# Shaping a minibinder against a YdhG-like protein

The target is a YdhG-like domain-containing protein from Caulobacteraceae.

Target sequence: MAEPKTQPTDADPVAFLDAKAPEKMRADAQTLLRLFAEVTGEPPVVWGTSLIGFGRYTYLSGNTTVQWPLSAFAVRSAALTLYVLASASEQADHLARLGKHTTGGGCLYIKRLSEVDVDVLREIIATAFGLMTARHLSS

Starting binder sequence: DPIVRRFLDFFRRMVREHPDAEAQMAAHMLGDARLPELRAEEDPERRRRLARLMVREMRELRRRFAQ

Predicted complex (target, then binder):
Amino acid sequence: MAEPKTQPTDADPVAFLDAKAPEKMRADAQTLLRLFAEVTGEPPVVWGTSLIGFGRYTYLSGNTTVQWPLSAFAVRSAALTLYVLASASEQADHLARLGKHTTGGGCLYIKRLSEVDVDVLREIIATAFGLMTARHLSS
Amino acid sequence: DPIVRRFLDFFRRMVREHPDAEAQMAAHMLGDARLPELRAEEDPERRRRLARLMVREMRELRRRFAQ
């Protein structure tokens, strides 16, 4: 039984984002890196070829124990992608106050951090991380 | 439950097989959000509405990461 293709790496997250992020998004990507680290209390880890993850949990996939990040973001050419909406109902009031964004399938998309309220964004990250921790790390 | 099984199979395939790490994460997040709700919903009409929402969300994922 095969493991997921996305695995944690030893890559330096700061260097990874400097190399991967488009020039216009580089400062926002590094700010988001710090914001996630501060709010979650977890060190950033590069997962696979595109994700910056914070925290880890395990689950069984068949007979194989698999690791996965509790929270993550990625930088794409057009937007920052934040994987923070697993319980979208818990975030509805935050999203209404956030500023310019779009959503889809559990993902939050932000083009520029200057277009959102960073304090509200901290709340979104904290709420998402707390819910994922409670869901996946309580035994 | 064949509806739960179908959606579970979709999410497992996306996580295991899709080459894009972001697609894998998006599928994982969608499964985490919706499968517990579907399993817990006992009213048949509400279950059907939730299932239709999940089908729409799956199609959006495929479209987003098919490029």
């Amino acid at each position: 039984m095969a493991e997921p293709k996305t695995q944690p790496t030893d890559a330096d997250p700061v260097a990874f984002l400097d190399a991967k992020a488009p020039e216009k998004m580089r400062a926002d990507a590094q700010t988001l890196l710090r914001l996630f680290a501060e709010v979650t209390g977890e060190p950033p880890v590069v997962w696979g070829t595109s994700l910056i993850g914070f925290g880890r949990y395990t689950y069984l996939s068949g007979n194989t124990t698999v690791q996965w990040p509790l929270s993550a973001f990625a930088v794409r050419s057009a937007a920052l992608t934040l994987y923070v909406l697993a319980s979208a109902s818990e975030q509805a009031d935050h999203l209404a106050r956030l500023g310019k964004h779009t959503t889809g399938g559990g993902c939050l998309y932000i083009k520029r951090l200057s277009e959102v309220d960073v304090d509200v964004l901290r709340e979104i990250i904290a709420t998402a991380f707390g819910l994922m921790t409670a869901r996946h790390l309580s035994s | 439950d064949p509806i739960v099984r179908r959606f579970l199979d979709f999410f497992r395939r996306m996580v295991r097989e899709h080459p894009d790490a972001e697609a894998q994460m998006a599928a994982h997040m969608l499964g985490d959000a919706r499968l517990p709700e579907l399993r817990a919903e006992e009213d048949p009409e509400r279950r059907r509405r939730l299932a239709r929402l999940m089908v729409r969300e799956m199609r959006e994922l495929r479209r987003r990461f098919a490029q």

Every structure here is predicted, and every change in binding is a computational model's judgment rather than a measurement.

## The binder's second helix and its neighbours

The first variant combines V15M, in helix 1, with A21I, at the start of helix 2, and it underperforms the starting design in silico. Originally, V15 only grazes target P4, Y59 and W68, while A21 rests against target T6 and L51. The variant cannot be placed reliably on the target. Both side chains grow, so crowding is plausible at either site.

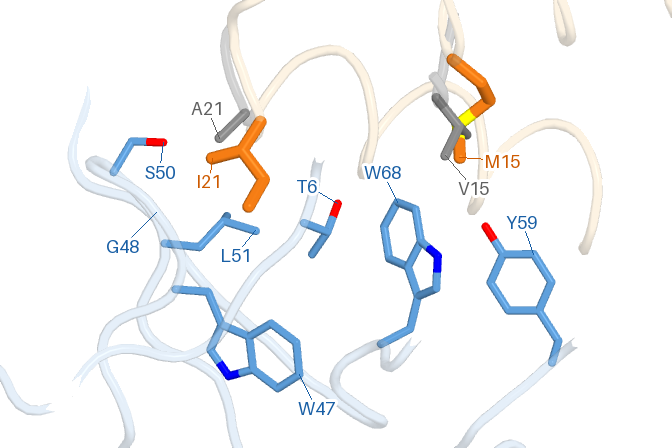
A21I and V15M near target T6, L51, Y59 and W68, with old side chains gray, new ones orange and target residues blue. Throughout, dashed lines are the polar contacts of just the one model drawn; the text goes by what most predictions agree on, which may be fewer bonds.

H28W with F65D is predicted to weaken binding. In the parent, meaning the best design so far, H28 of helix 2 hydrogen-bonds to target Y57 and lies against Y59 and W68, while F65 of helix 3 meets target R76. No dependable complex emerges, so the cost could come from the bulkier ring at 28 or the missing ring at 65.

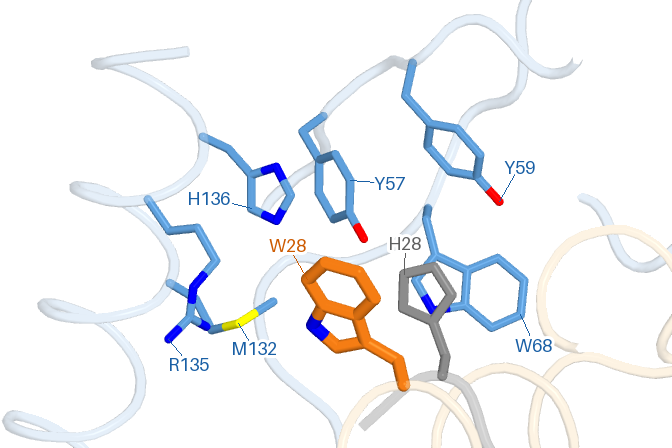
H28W beside target Y57, Y59 and W68.

A26L, alone in helix 2, underperforms in silico. The alanine sits just within reach of target Y83, G105 and C107. The leucine variant's placement is uncertain, but the result suggests that this gap is a poor home for a larger side chain.

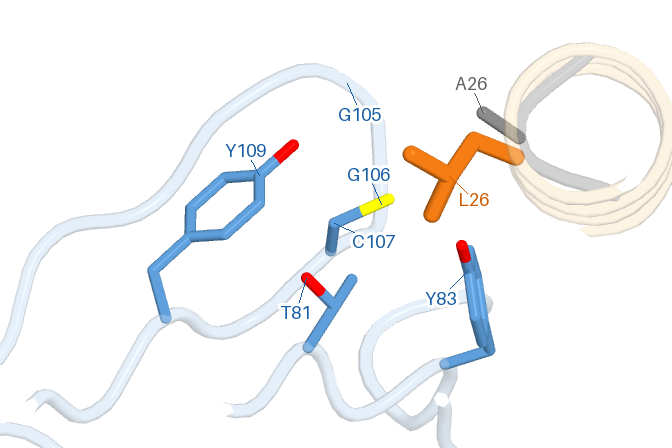
A26L laid onto the parent's pose, near target Y83, G105 and C107.

Farther along helix 2, D32E is predicted to strengthen binding greatly. Aspartate already touches target R135, with a backbone hydrogen bond there and a hydrogen bond to target H136. Glutamate keeps those bonds, forms a salt bridge with R135 and settles against target A86 and M132. Its extra methylene probably supplies both reach and packing surface. Although a few contacts shift elsewhere, the gain traces to this single mutation, and the variant becomes the parent.

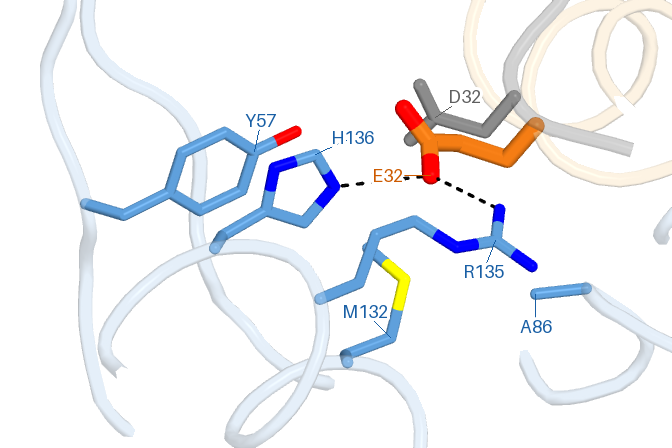
D32E among target A86, M132, R135 and H136.

## Across the target's sheet and adjoining loops

Together, A26V and H28L underperform the new parent by a wide margin in silico. V26 presses against target Y83 and C107. L28 lies against target Y59 and W68 but cannot make histidine's hydrogen bond to Y57, and binder A21 and Q24 lose backbone hydrogen bonds with target T6. The added hydrophobic contact may come at the price of a less well seated helix.

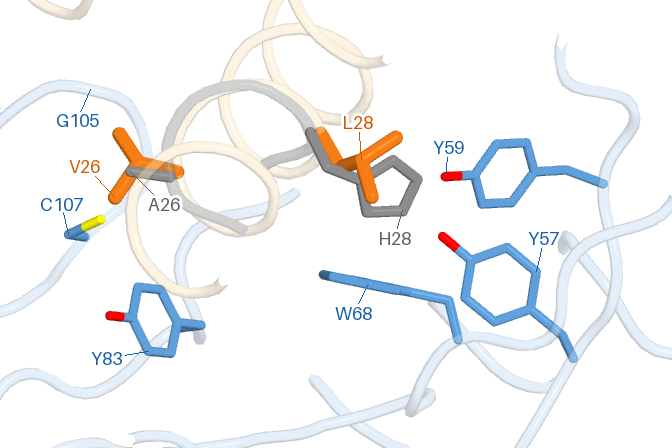
H28L and A26V with target Y57, W68, Y83 and C107.

E22Y is predicted to weaken binding sharply. Near the start of helix 2, the glutamate fits against target S50, A74 and R76, hydrogen-bonding to the serine and pairing with the arginine's charge. The tyrosine variant has no trustworthy pose. It removes a charge, but it also brings a ring that may simply be too large for this site.

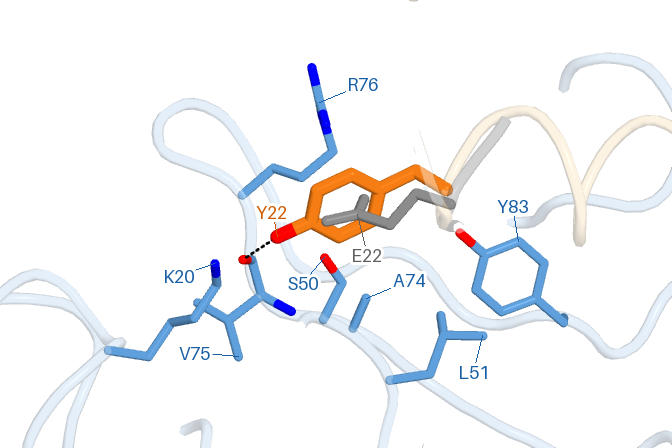
E22Y near target S50, A74 and R76.

The helix 2 pair L30E and P36V underperforms in silico. E30 retains leucine's contact with target G105, and V36 meets target S87, whereas proline only brushed target R135. Elsewhere, binder Q24 loses its hydrogen bonds to target T6, binder D20 loses its salt bridge to target R76, and binder R39 approaches the like-charged R135. These indirect changes may outweigh the new contact.

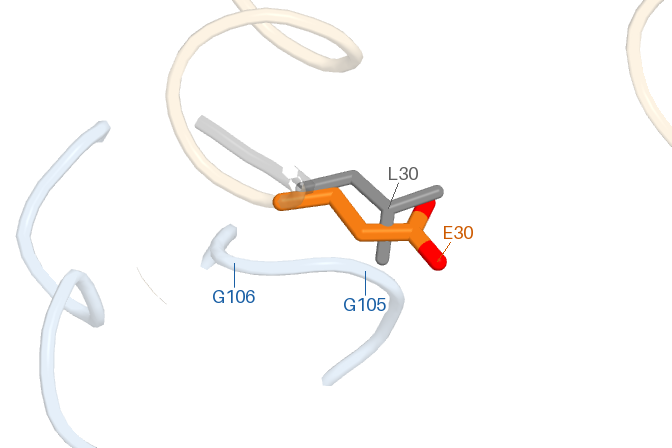
L30E beside target G105 and G106.

A large predicted weakening follows M29N with F65G. M29, in the middle of helix 2, spans target Y83, A86 and G106. The shorter, polar asparagine keeps Y83 and hydrogen-bonds to the G106 backbone, but gives up A86. Glycine at binder position 65 scarcely reaches target R76. Both mutations remove nonpolar surface, so either could be responsible.

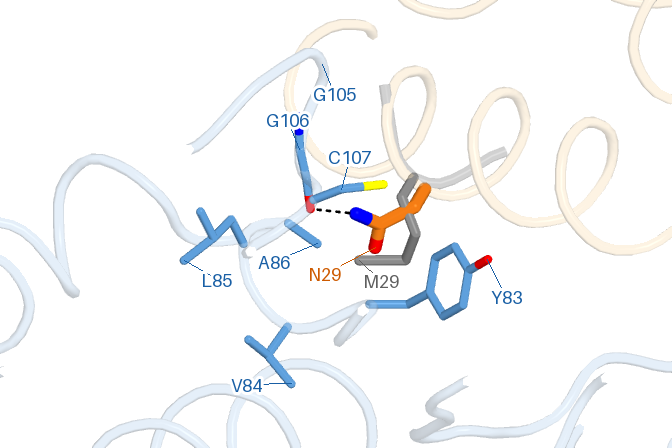
M29N among target Y83, A86 and G106.

On its own, A26K underperforms heavily in silico. Lysine reaches target Y109 and makes a hydrogen bond that alanine cannot. However, the salt bridge from binder D20 to target R76 disappears, and binder A21 and E22 lose their packing against target T6 and S50, respectively. Accommodating a long side chain here seems to disturb the start of the helix.

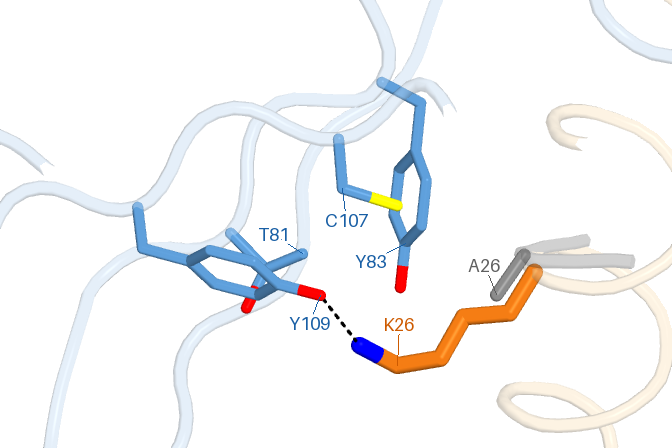
A26K near target Y83, C107 and Y109.

## The rim of the interface

R16E in helix 1 and E57P in helix 3 are together predicted to weaken binding. The hydrogen bond from R16 to target S61 gives way to a glancing contact with target M1, and position 57 loses its faint touch on target G105. Binder D20 also loses its salt bridge. Proline lacks the amide hydrogen that a helix uses, so it may strain the binder itself.

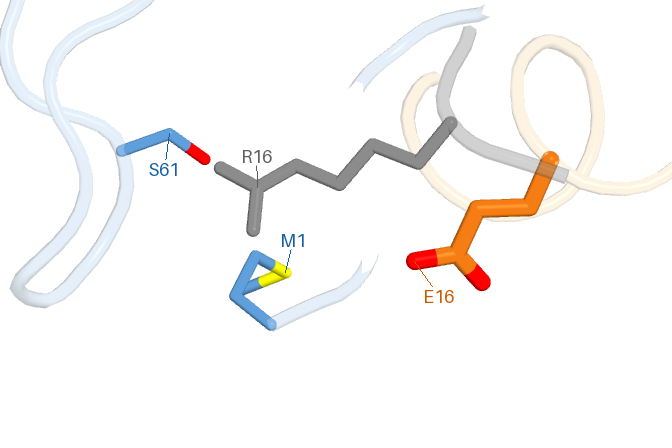
R16E with target M1 and S61.

Pairing R16E with the reversion E32D gives a variant that greatly underperforms in silico. This time E16 keeps the hydrogen bond to target S61. D32 retains the polar contacts with target R135 and H136, salt bridge included, but no longer lies against A86 and M132. Alongside the earlier D32E result, this suggests that glutamate offers more than charge, though R16E may share the cost.

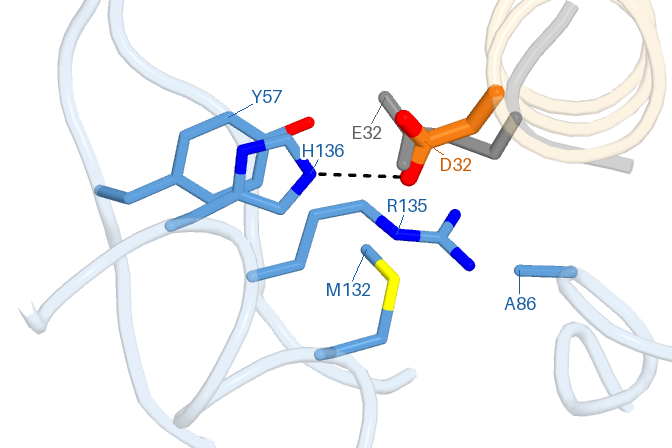
E32D beside target A86, M132, R135 and H136.

D20S, in the loop before helix 2, combined with H28N outperforms the parent in silico. S20 gives up the salt bridge to target R76 and only skims T6 and S50. N28 loses the hydrogen bond to target Y57 and most of the contact with W68. Among other shifts, binder A21 gains packing against target L51, and binder E57 against target G105. The contacts do not clearly explain the gain, and neither mutation is isolated. Both join E32 in the new parent.

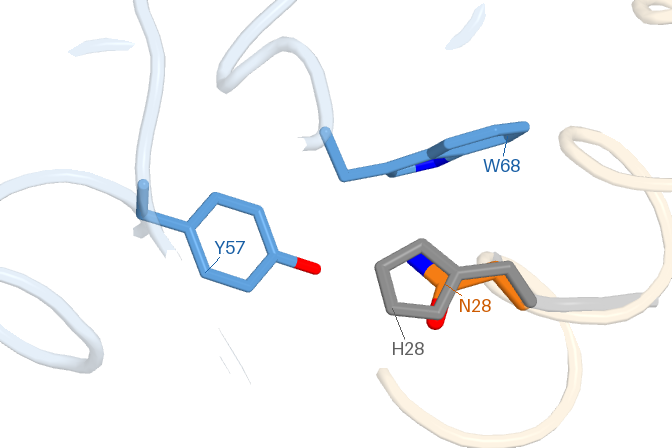
H28N next to target Y57 and W68.

R12V with R34Y is predicted to weaken binding. Position 12, in helix 1, makes no lasting target contact before or after. In helix 2, R34 hardly reaches target G105, whereas Y34 leans on target K5 and hydrogen-bonds to its backbone. The binder shifts, and its E57 and R64 lose their packing against target G105 and Y109, so the new contact may come with a poorer overall fit.

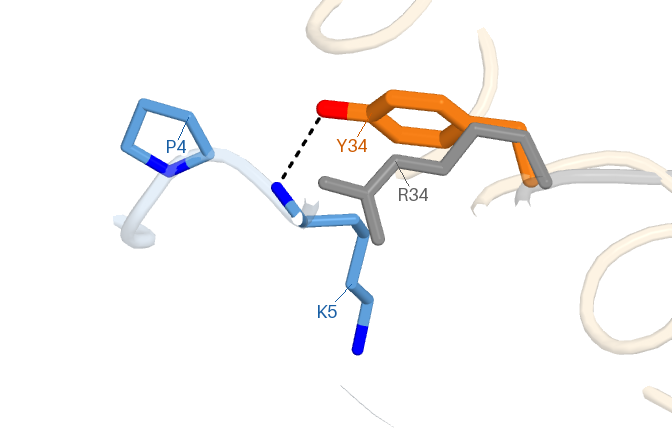
R34Y near target P4 and K5, with the parent binder laid onto the new pose.

## Along the contact face of helix 2

In silico, M25L with M29Y underperforms by a large margin. L25 keeps methionine's contacts with target L51, W68 and Y83 and adds P69. Y29 retains the old contacts too, extends to target V84 and M132, and hydrogen-bonds to the backbones of target L70 and Y83. These richer contacts do not account for the loss. Possibly flexible methionine fits with less strain than a branched or aromatic replacement.

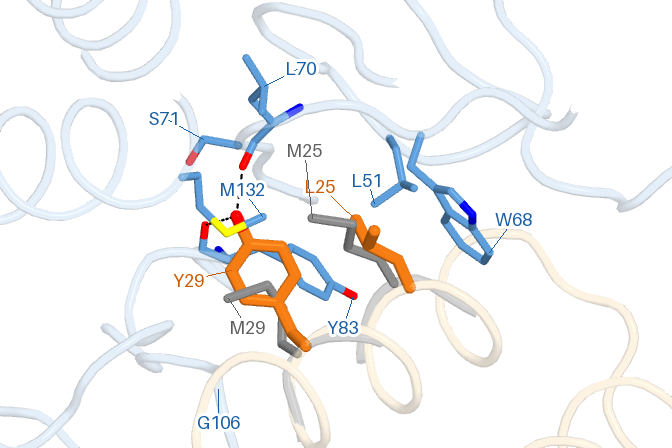
M29Y and M25L among target L51, W68, L70, Y83 and M132.

A21V plus E32L is predicted to weaken binding substantially. V21 adds target W47 to alanine's contacts with T6 and L51. L32 keeps target M132 and the backbone hydrogen bond with R135, but loses A86, the R135 salt bridge and the H136 hydrogen bond. Removing the carboxylate is a likely cost, although valine's share is unknown.

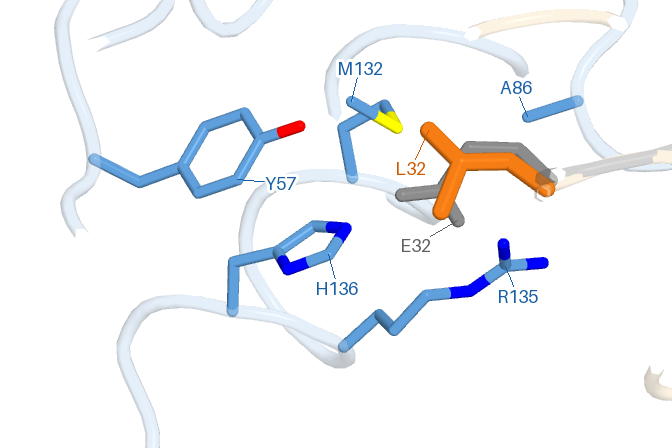
E32L near target M132, R135 and H136.

E22S together with N28H is predicted to strengthen binding. S22 trades glutamate's packing and its salt bridge to target R76 for backbone hydrogen bonds with target S50 and Y83, and binder A21 gains one with S50. The restored H28 again bonds to target Y57 and rests on W68, which binder F11 now meets as well. A small residue at 22 may let the helix sit closer, but the histidine could also contribute. Both mutations are carried forward.

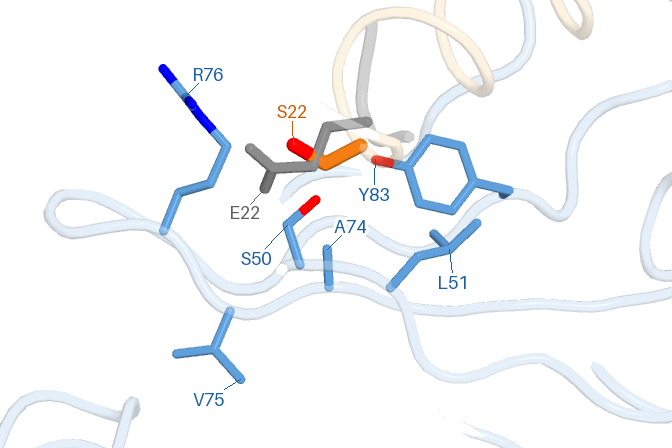
E22S beside target S50, R76 and Y83.

Against this parent, S20A with A33Q underperforms severely in silico. S20 has only marginal contact with target S50, while A33 in helix 2 sits against target A86. The variant's position on the target is unresolved. Glutamine may be too large for the space beside A86, though a change in the binder's loop cannot be excluded.

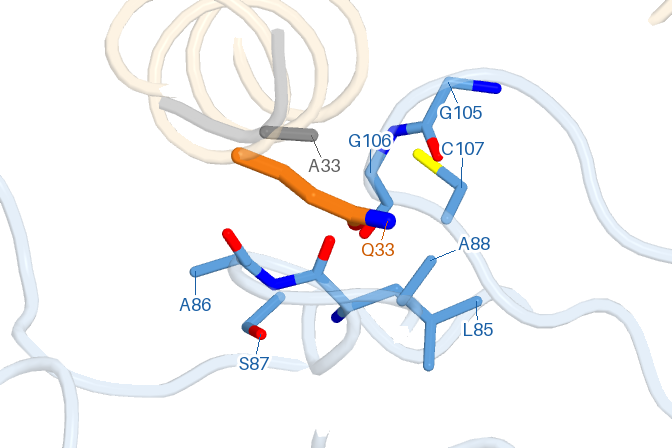
A33Q laid onto the parent's pose, near target A86, S87 and G106.

The single mutation E32T is predicted to weaken binding greatly. Threonine keeps target M132, adds A86 and preserves the backbone hydrogen bond with R135. It loses the R135 salt bridge and the hydrogen bond to target H136. Packing alone therefore appears insufficient here: the site seems to need a carboxylate on a sufficiently long side chain.

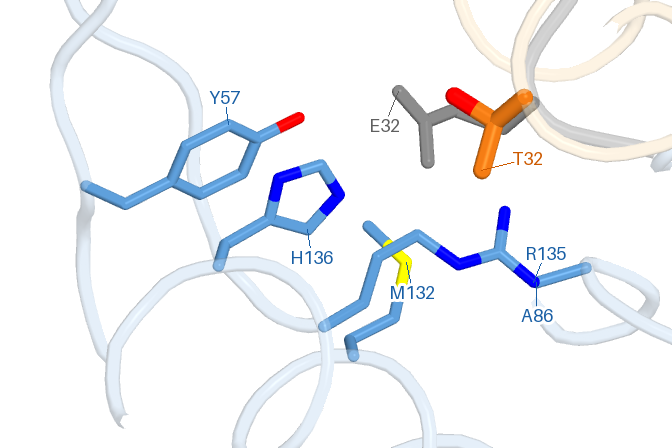
E32T among target A86, M132, R135 and H136.

Combining L30N and E32Y makes the binder underperform by far in silico. In the parent, L30 covers target G105 and E32 engages target M132, R135 and H136. No reliable arrangement is found for the variant. The result agrees with the other replacements of E32, but the effect of a polar residue at 30 cannot be separated out.

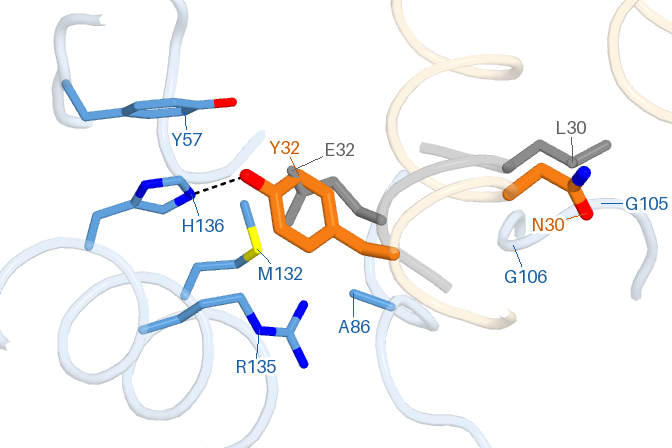
E32Y and L30N with target G105, M132, R135 and H136.

## The whole interface

The best design overall carries D20S, E22S and D32E, with histidine back at position 28. It far outperforms the starting design in silico, and its interface is predicted with confidence.

Final binder sequence: DPIVRRFLDFFRRMVREHPSASAQMAAHMLGEARLPELRAEEDPERRRRLARLMVREMRELRRRFAQ

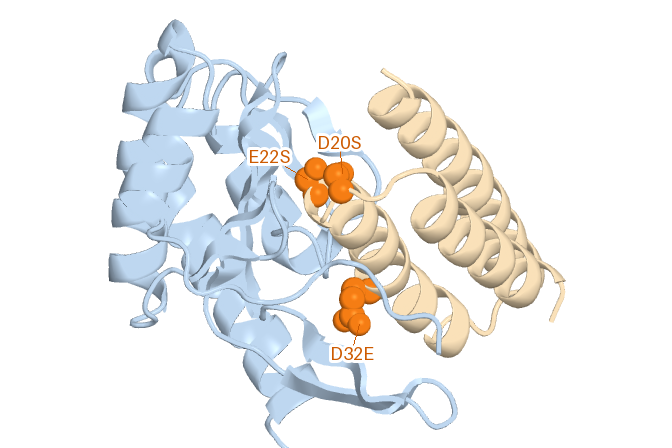
The final complex, with the target pale blue, the binder pale orange and the side chains that differ from the start as orange spheres.

The predictions favor an interface carried by binder helix 2. The clearest preference is glutamate at 32, which combines packing against target M132 with polar bonds to R135 and H136. Methionines at binder positions 25 and 29 cover the patch formed by target L51, W68, Y83 and A86, although their replacements appear only in paired mutations. Binder Q24 and H28 offer hydrogen bonds to target T6 and Y57, with asparagine at 28 also present in an improved variant. On the flanks, binder F11, L30, E57, R64 and F65 add supporting contacts.

Around this core, the predictions favor small side chains: alanine at 26 and, on the evidence of paired mutations, alanine at 21 and 33 and serine at 20 and 22. Salt bridges to target R76 appear dispensable. The changes to avoid are bulk at 22 or 26, a shorter or uncharged residue at 32 and, less certainly, large hydrophobic residues at 28. Extra contacts alone are a poor guide to predicted binding on this surface.